Interviewer: What chemical problem does this site on the CDC48 N-terminal subdomain domain-containing protein from Thermoprotei pose?

Designer: A minibinder must satisfy an exposed strand's backbone while covering greasy side chains bordered by positive charges. Every structure and outcome here is a computational prediction, with no assay behind it.

Interviewer: The target is: MRTYFCIVAGEDSGCPEGAVSISDDLLKRMCLKIGDVIEIKGRHKTLLKIVKHGDSPGIYMNKETMNLLGIQAGTIVSIRKVKIRELKEITIEFDGDENISPLSMQALAYVRSMLTGVPVAIGSVVKLSGDFLLKIISAYPESGVVSSNTIVNLM

The starting binder is: MKKIKYFSFKNEDESILIPLNYKNKKHVKRMAKLFIKIWKKEEYEDKFYEAQDAYAEFSLSGNYEEPAEELIKYLEKLLK

Predicted starting complex, target first:
């Protein structure tokens, strides 16, 4: 799989969470299409789904996604298409110093519920509802979507 | 909404797509090679972030020749 380095053109507040808008000329050059899931890396990396929003040339995402990645307009990011499979097992780490009570089955079931349908890969960061930030420490297979069958471990 | 043309540089596993709002092709090619070298060196992961940020500053400064020369020198320093 080929890695592409390209500039983020800017913020688009209309771009949905978990998504990235990429203009048609770039999609063709990168051999990507709307609906594909990509791994995008700035200071951090995450998985985003390609959507079409607006007609501006370039790569756009909402401000929250840019903050998650630690980037700004003009930043060169790396982009790679990822294979999406059902995840069998993941290990997560919460970012920050929030008090996470010792693991309960309810807390892990809640996290799995919140992650269901979210694409993740080893090393990616994910923002859940509220202000919960997660990092994926390990995943089997290496990238995919969390399901009700996914075993979730806390580091 | 103007069409953007891209300088593309490819090796076996990577491509760089740099917008051609800056005309000096030698500079663009040099920048592309430096970014790939920094990206490939795992020990340089934090330095790749610095390279990305420096490129953003160059882009925001209007993509002029003197800032491009400064960016290239900075990227070369990061590889040392």
């Amino acid at each position: 799989m080929r890695t592409y380095f390209c500039i983020v053109a800017g913020e688009d507040s209309g771009c949905p969470e978990g998504a990235v808008s990429i203009s048609d000329d770039l999609l063709k050059r990168m051999c990507l299409k709307i609906g594909d899931v990509i791994e995008i890396k700035g200071r951090h990396k995450t998985l985003l789904k390609i959507v079409k929003h607006g007609d501006s040339p370039g790569i756009y995402m909402n401000k929250e996604t840019m903050n998650l990645l630690g980037i700004q307009a003009g930043t060169i990011v790396s982009i790679r298409k990822v294979k999406i499979r059902e995840l069998k097992e993941i290990t997560i780490e919460f970012d920050g110093d929030e008090n996470i009570s010792p693991l309960s089955m309810q807390a892990l079931a809640y996290v799995r519920s919140m992650l269901t349908g979210v694409p993740v890969a080893i090393g990616s960061v994910v923002k859940l509802s509220g202000d919960f930030l997660l990092k994926i420490i390990s995943a089997y297979p290496e990238s995919g979507v969390v399901s009700s069958n996914t075993i979730v471990n806390l580091m | 909404m103007k069409k953007i043309k891209y300088f593309s540089f490819k090796n076996e596993d990577e491509s760089i797509l740099i917008p051609l709002n800056y005309k000096n092709k030698k500079h663009v090619k040099r920048m592309a090679k430096l970014f790939i070298k920094i990206w490939k060196k795992e020990e340089y992961e934090d330095k790749f972030y610095e390279a990305q940020d420096a490129y953003a500053e160059f882009s925001l400064s209007g993509n002029y020749e003197e800032p491009a020369e400064e960016l290239i020198k900075y990227l070369e320093k990061l590889l040392k």

How do they meet?

Designer: The binder's second strand pairs with target T3 and F5, while its first two helices lie against target K41, R43 and I76. Each candidate carries swaps in the binder and is compared with the incumbent, the best design so far.

Interviewer: What does D13→L + L17→G + E45→D do?

Designer: It is less likely to bind, by the model, and no reliable pose emerges. Glycine removes the side chain that lay against target C6, R29 and M30, a plausible cost. D13's backbone pairing and E45's salt bridge to target K41 may also suffer.

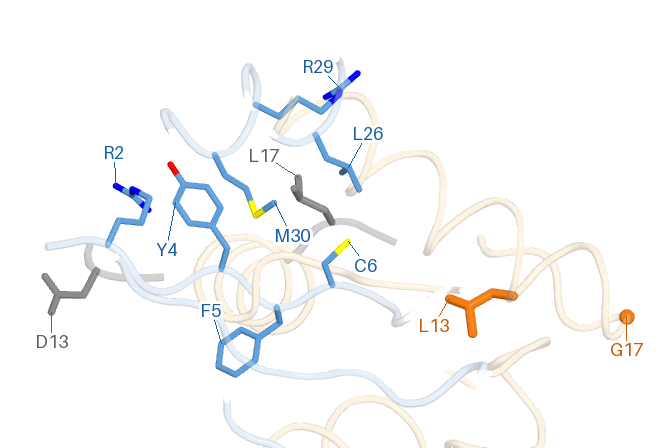
L17→G and D13→L overlaid on the earlier pose near target R2, C6, R29 and M30, with old side chains gray, new ones orange and target residues blue. Here and below, any dashes link polar atoms that lie close in one sampled model; the discussion ignores those that don't recur across predictions.

Interviewer: And E12→N + E14→M + Y55→H?

Designer: The model rates binding less likely and cannot place the binder confidently. Both glutamates made backbone hydrogen bonds with target R2, and their charge may suit that arginine. Histidine also offers target I7 and I76 less greasy surface than tyrosine.

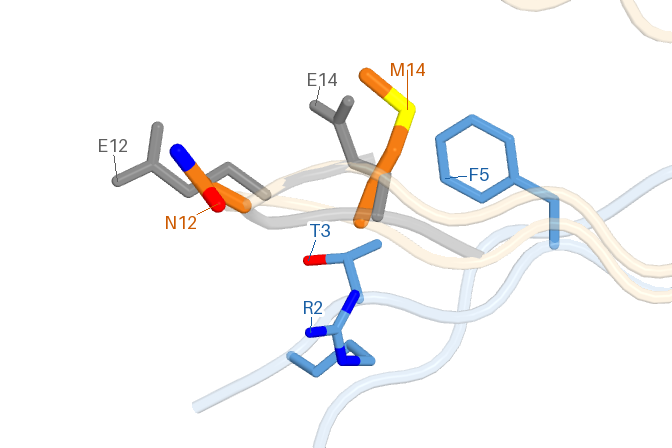
E14→M and E12→N beside target R2, T3 and F5.

Interviewer: How about S15→E + L17→F + Y55→F?

Designer: This is more likely to bind, by the model, and becomes the incumbent. F17 keeps leucine's contacts and adds target Y4, suggesting that a ring fills the patch better. E15 retains the strand pairing but loses serine's hydrogen bond to target R2. F55 holds target I76 and releases I7. No swap earns sole credit.

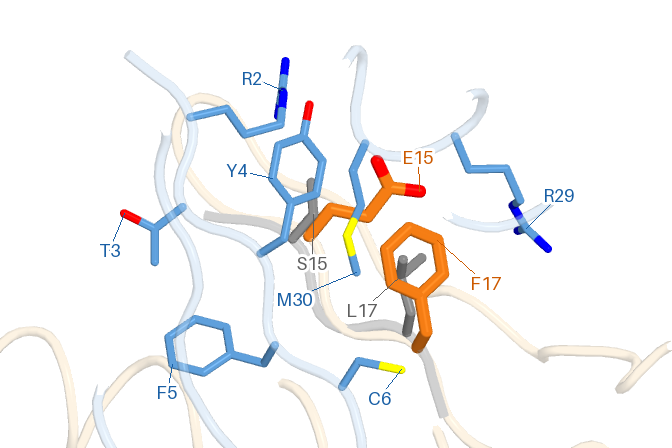
L17→F and S15→E near target R2, Y4, R29 and M30.

Interviewer: What about F17→E + F48→E?

Designer: Predicted binding becomes far less likely, with no dependable pose. F17 covered the patch around target M30, and F48 rested on target F5 and K41. Burying carboxylates there probably costs more than nearby positive charges repay.

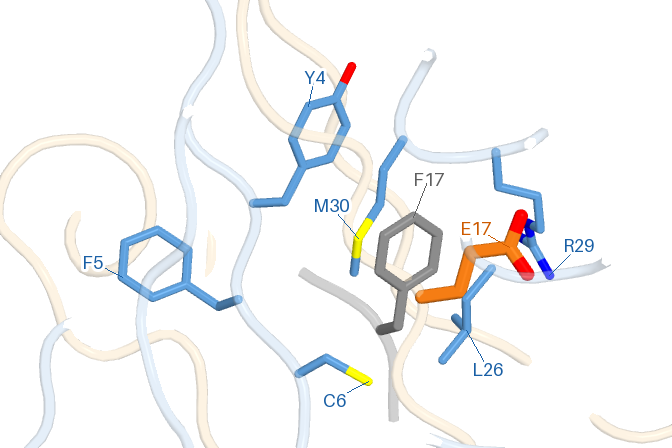
F17→E overlaid on the earlier pose by target Y4, C6 and M30.

Interviewer: And I4→D + Y49→M + E65→D?

Designer: It is about as likely to bind, by the model, so the incumbent stays. D4 gives up contact with target P57, methionine replaces tyrosine against target R43, and position 65 has no lasting target contact either way.

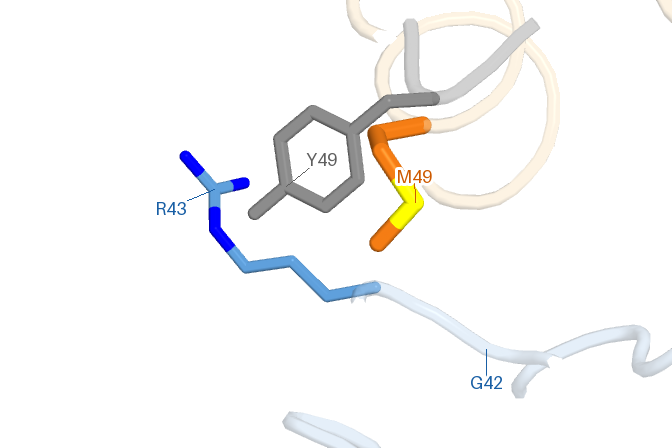
Y49→M beside target G42 and R43.

Interviewer: What happens with F17→E + F35→N + A56→E?

Designer: By the model, binding is far less likely, and the pose is unresolved. Besides replacing F17's ring with a charge, this removes F35's cover of target F5 and I76. Glutamate might also crowd target G74 and T75, which A56 only grazed.

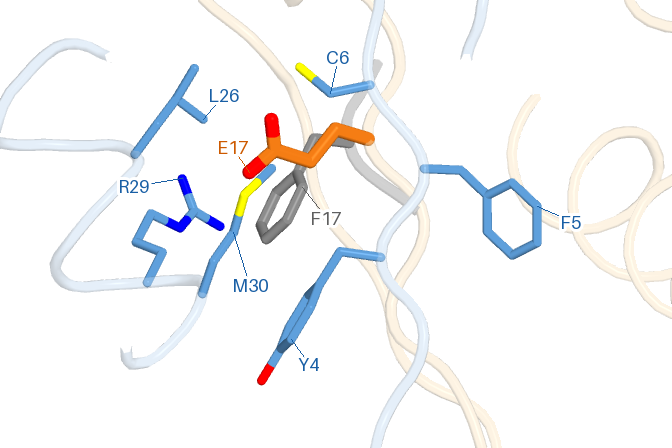
F17→E superimposed on the earlier pose near target L26, R29 and M30.

Interviewer: And F48→D + Q52→H?

Designer: That candidate is less likely to bind, by the model, and lacks a trustworthy pose. Aspartate cannot cover target F5 as F48 did, and a rigid histidine may miss Q52's hydrogen bond to the backbone of target I76.

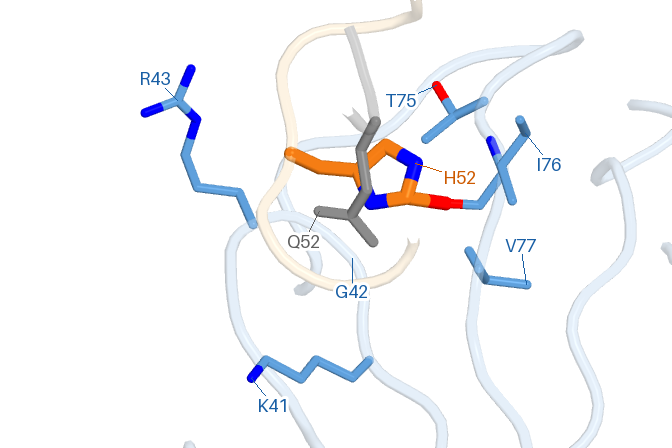
Q52→H near target G42, T75 and I76.

Interviewer: How does F48→Y + L60→F fare?

Designer: The model finds it less likely to bind, with placement uncertain. Tyrosine's hydroxyl may fit poorly beside target F5 and K41, or added bulk may be unwelcome where L60 brushed target Q72 and A73.

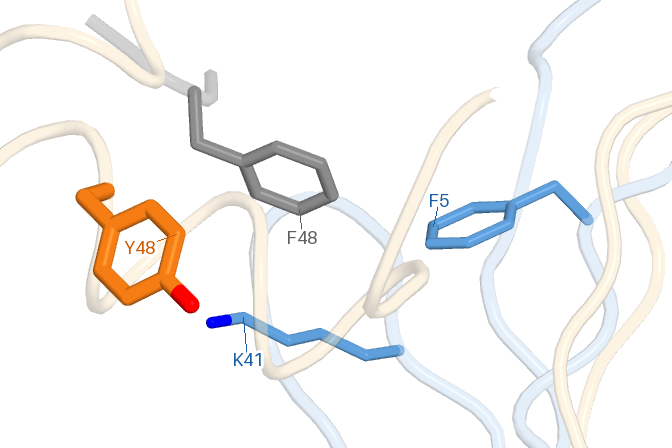
F48→Y overlaid on the earlier pose beside target F5 and K41.

Interviewer: What about I4→D + Y49→M + L60→R?

Designer: Binding is more likely, by the model, and all these swaps carry forward. M49 still meets target R43, while D4 and R60 make no lasting target contact. Elsewhere, E15 gains a salt bridge to target R29, F17 reaches target L26 and I18 meets target I7, although binder Y6 and S8 lose contacts. The neutral candidate had E65→D instead of L60→R, so arginine may help indirectly.

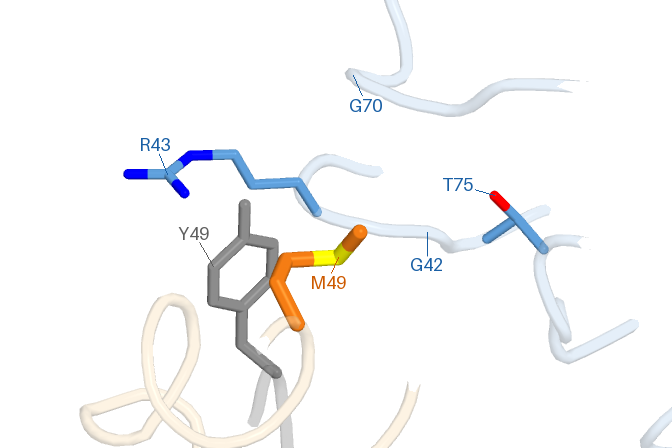
Y49→M near target G42, R43 and T75.

Interviewer: And D13→E + F17→K?

Designer: It is far less likely to bind, by the model, and no convincing pose appears. D13 paired with target T3 through backbone, which glutamate could also do. I suspect lysine, which brings positive charge to a greasy patch beside target R29.

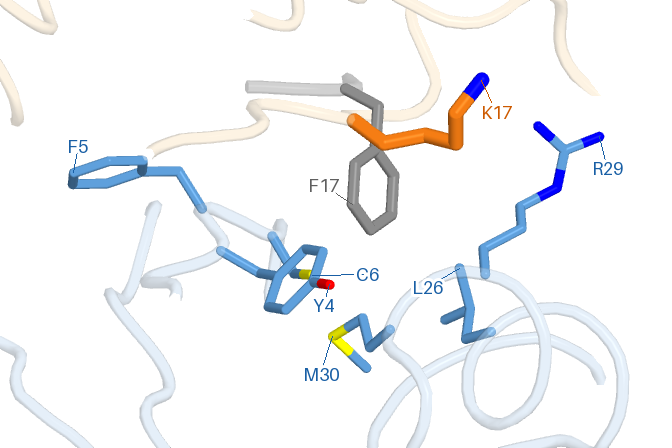
F17→K among target Y4, L26, R29 and M30.

Interviewer: What comes of E15→F + Q52→L?

Designer: The predicted chance of binding falls sharply, leaving no credible pose. Phenylalanine cannot form E15's salt bridge to target R29, and leucine's side chain cannot hydrogen-bond to target I76's backbone. These positions seem to reward polar groups.

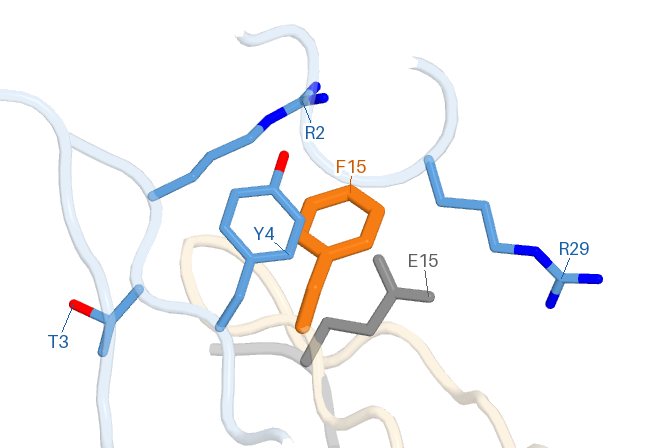
E15→F beside target R2, Y4 and R29.

Interviewer: And E12→G + E45→H + Q52→N?

Designer: Binding is about equally likely, by the model, so nothing carries forward. G12 loses the backbone bond to target R2, H45 gains bonds to the backbone of target G42 and R43, and N52 preserves the bond to target I76. The pose shifts and E15's salt bridge disappears, so gains and losses may cancel.

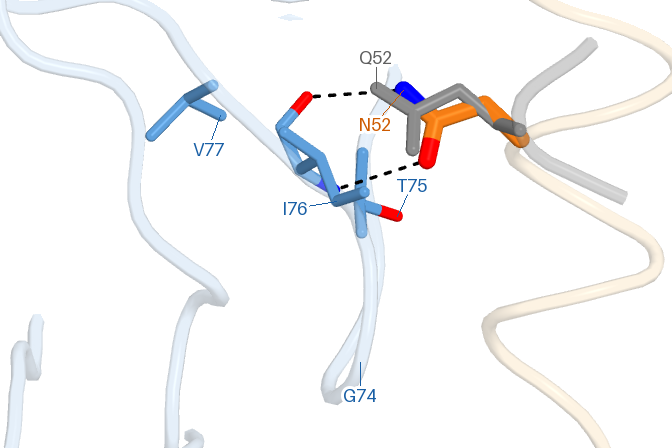
Q52→N beside target T75 and I76.

Interviewer: How about W39→H + Q52→N?

Designer: The model makes this more likely to bind, and it takes over as incumbent. H39 keeps tryptophan's contacts with target F5 and K41 and its hydrogen bond to target S78, while losing target T3 and a backbone bond to K41. N52 retains glutamine's bond to target I76. Smaller residues may seat more easily, but the contacts don't explain the gain.

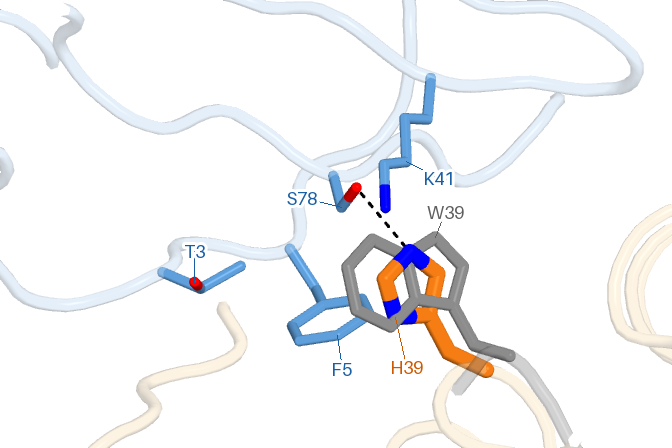
W39→H near target T3, F5, K41 and S78.

Interviewer: And E45→K + D46→S + F48→I?

Designer: By the model, it is far less likely to bind, with no settled pose. Serine forfeits D46's salt bridge to target R43, and lysine may repel target R43 and K135. Isoleucine also removes a ring that lightly touched target F5 and I76.

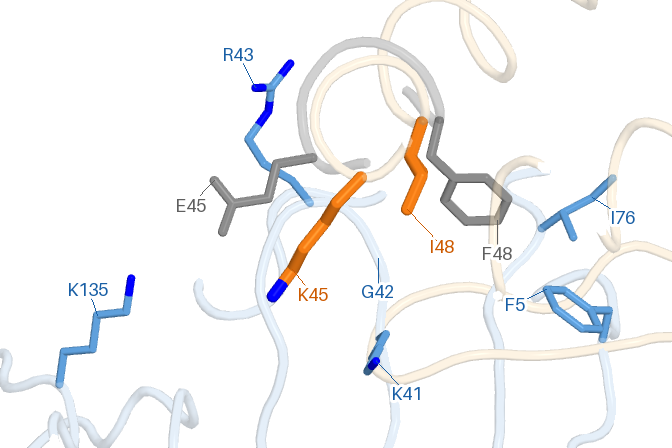
F48→I and E45→K overlaid on the earlier pose near target F5, R43 and K135.

Interviewer: What does E12→G + I16→V give?

Designer: A candidate far less likely to bind, by the model. Position 12 still skims target R2 and position 16 still rests on target F5, but E15's salt bridge to target R29 is lost. Glycine may loosen the loop, although an earlier combination tolerated it.

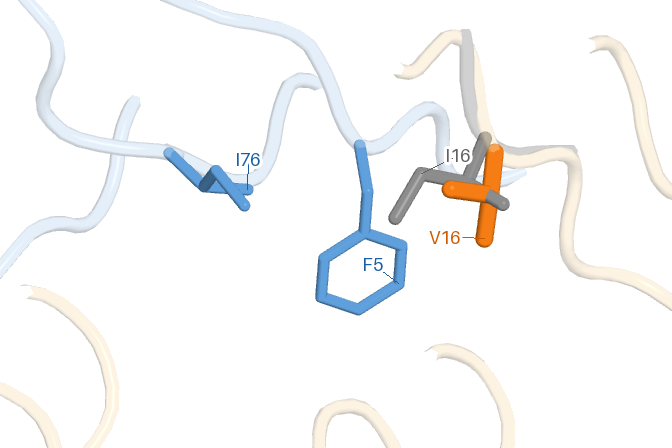
I16→V beside target F5 and I76.

Interviewer: And I16→V + K37→R?

Designer: This one is more likely to bind, by the model, and is the new incumbent. Valine keeps the contact with target F5, and position 37 has no steady partner on the target, so contacts leave the gain unexplained. Valine alone seems unlikely to account for the previous drop.

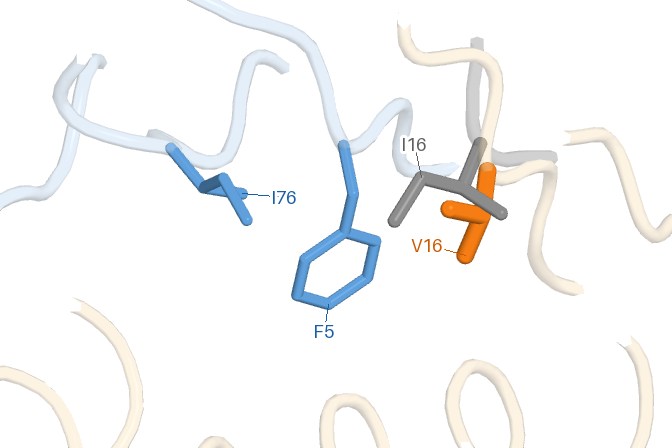
I16→V near target F5 and I76.

Interviewer: What about S8→V + F17→I + S59→Y?

Designer: The model judges binding less likely. I17 keeps the strand pairing and target Y4, C6 and R29, but loses L26 and M30, suggesting that it lacks the ring's reach. Position 8 still only grazes target R29, and 59 stays clear of the target.

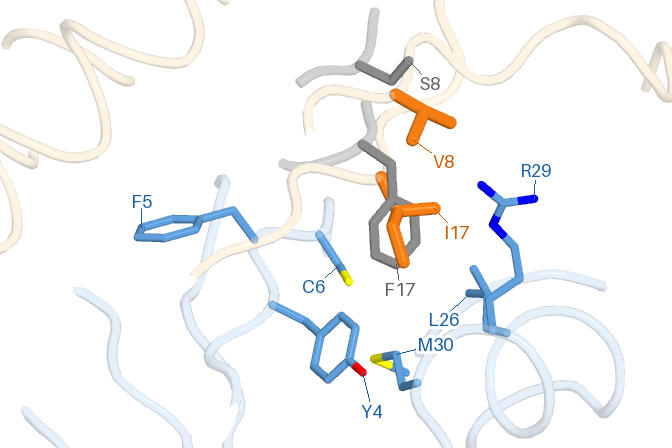
F17→I and S8→V near target L26, R29 and M30.

Interviewer: And K33→E + E45→H?

Designer: It is less likely to bind, by the model. Position 33 makes no sustained target contact. H45 trades a salt bridge to target K135 for bonds to the backbone of target G42 and R43. As in the earlier H45 candidate, E15's salt bridge and I18's contacts with target I7 and I76 vanish, which may outweigh the new bonds.

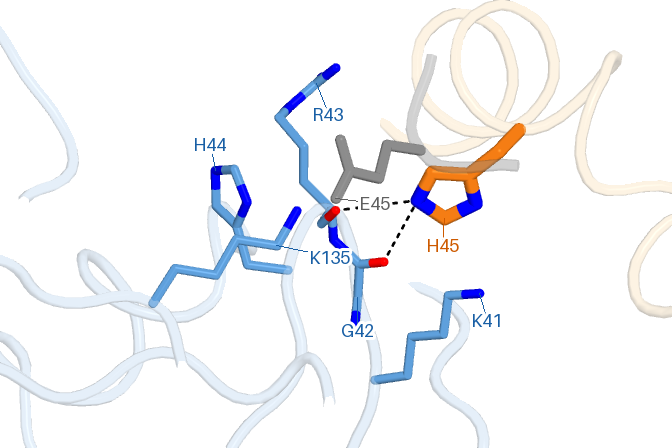
E45→H near target G42, R43 and K135.

Interviewer: Which design comes out best overall?

Designer: The incumbent carrying I4→D + S15→E + I16→V + L17→F + K37→R + W39→H + Y49→M + Q52→N + Y55→F + L60→R. By the model, it is far more likely to bind than the start, with a confidently predicted interface.

Its sequence is: MKKDKYFSFKNEDEEVFIPLNYKNKKHVKRMAKLFIRIHKKEEYEDKFMEANDAFAEFSRSGNYEEPAEELIKYLEKLLK

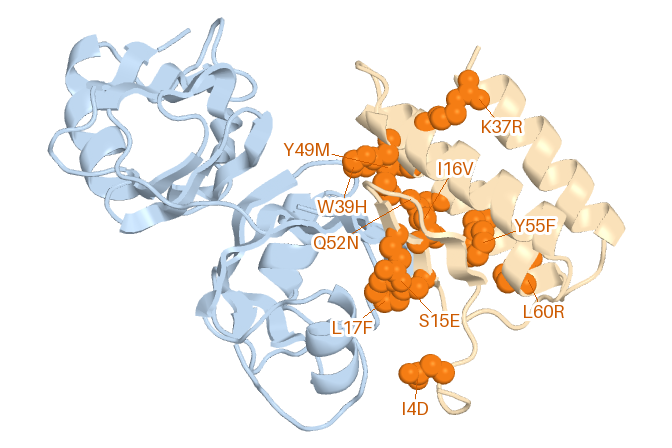
The final complex, with the target pale blue, the binder pale orange and side chains that differ from the start as orange spheres.

Interviewer: So what does this target want from a binder?

Designer: The predictions favor backbone pairing from binder positions 13, 15 and 17 to target T3 and F5, with phenylalanine at 17 covering target Y4, C6, L26, R29 and M30. Hydrophobic residues at binder 16, 18, 35, 48 and 55 cover the surface formed by target F5, I7 and I76.

Around that core, they favor acids at binder 15, 45 and 46, facing target R29, K135 and R43 respectively. An amide at binder 52 bonds to target I76's backbone, and histidine at 39 bonds to target S78.

They disfavor charged or smaller residues at binder 17, replacing F48, and trading those salt bridges or the amide for greasy or positive groups. Since swaps always come in combinations, each preference remains an inference.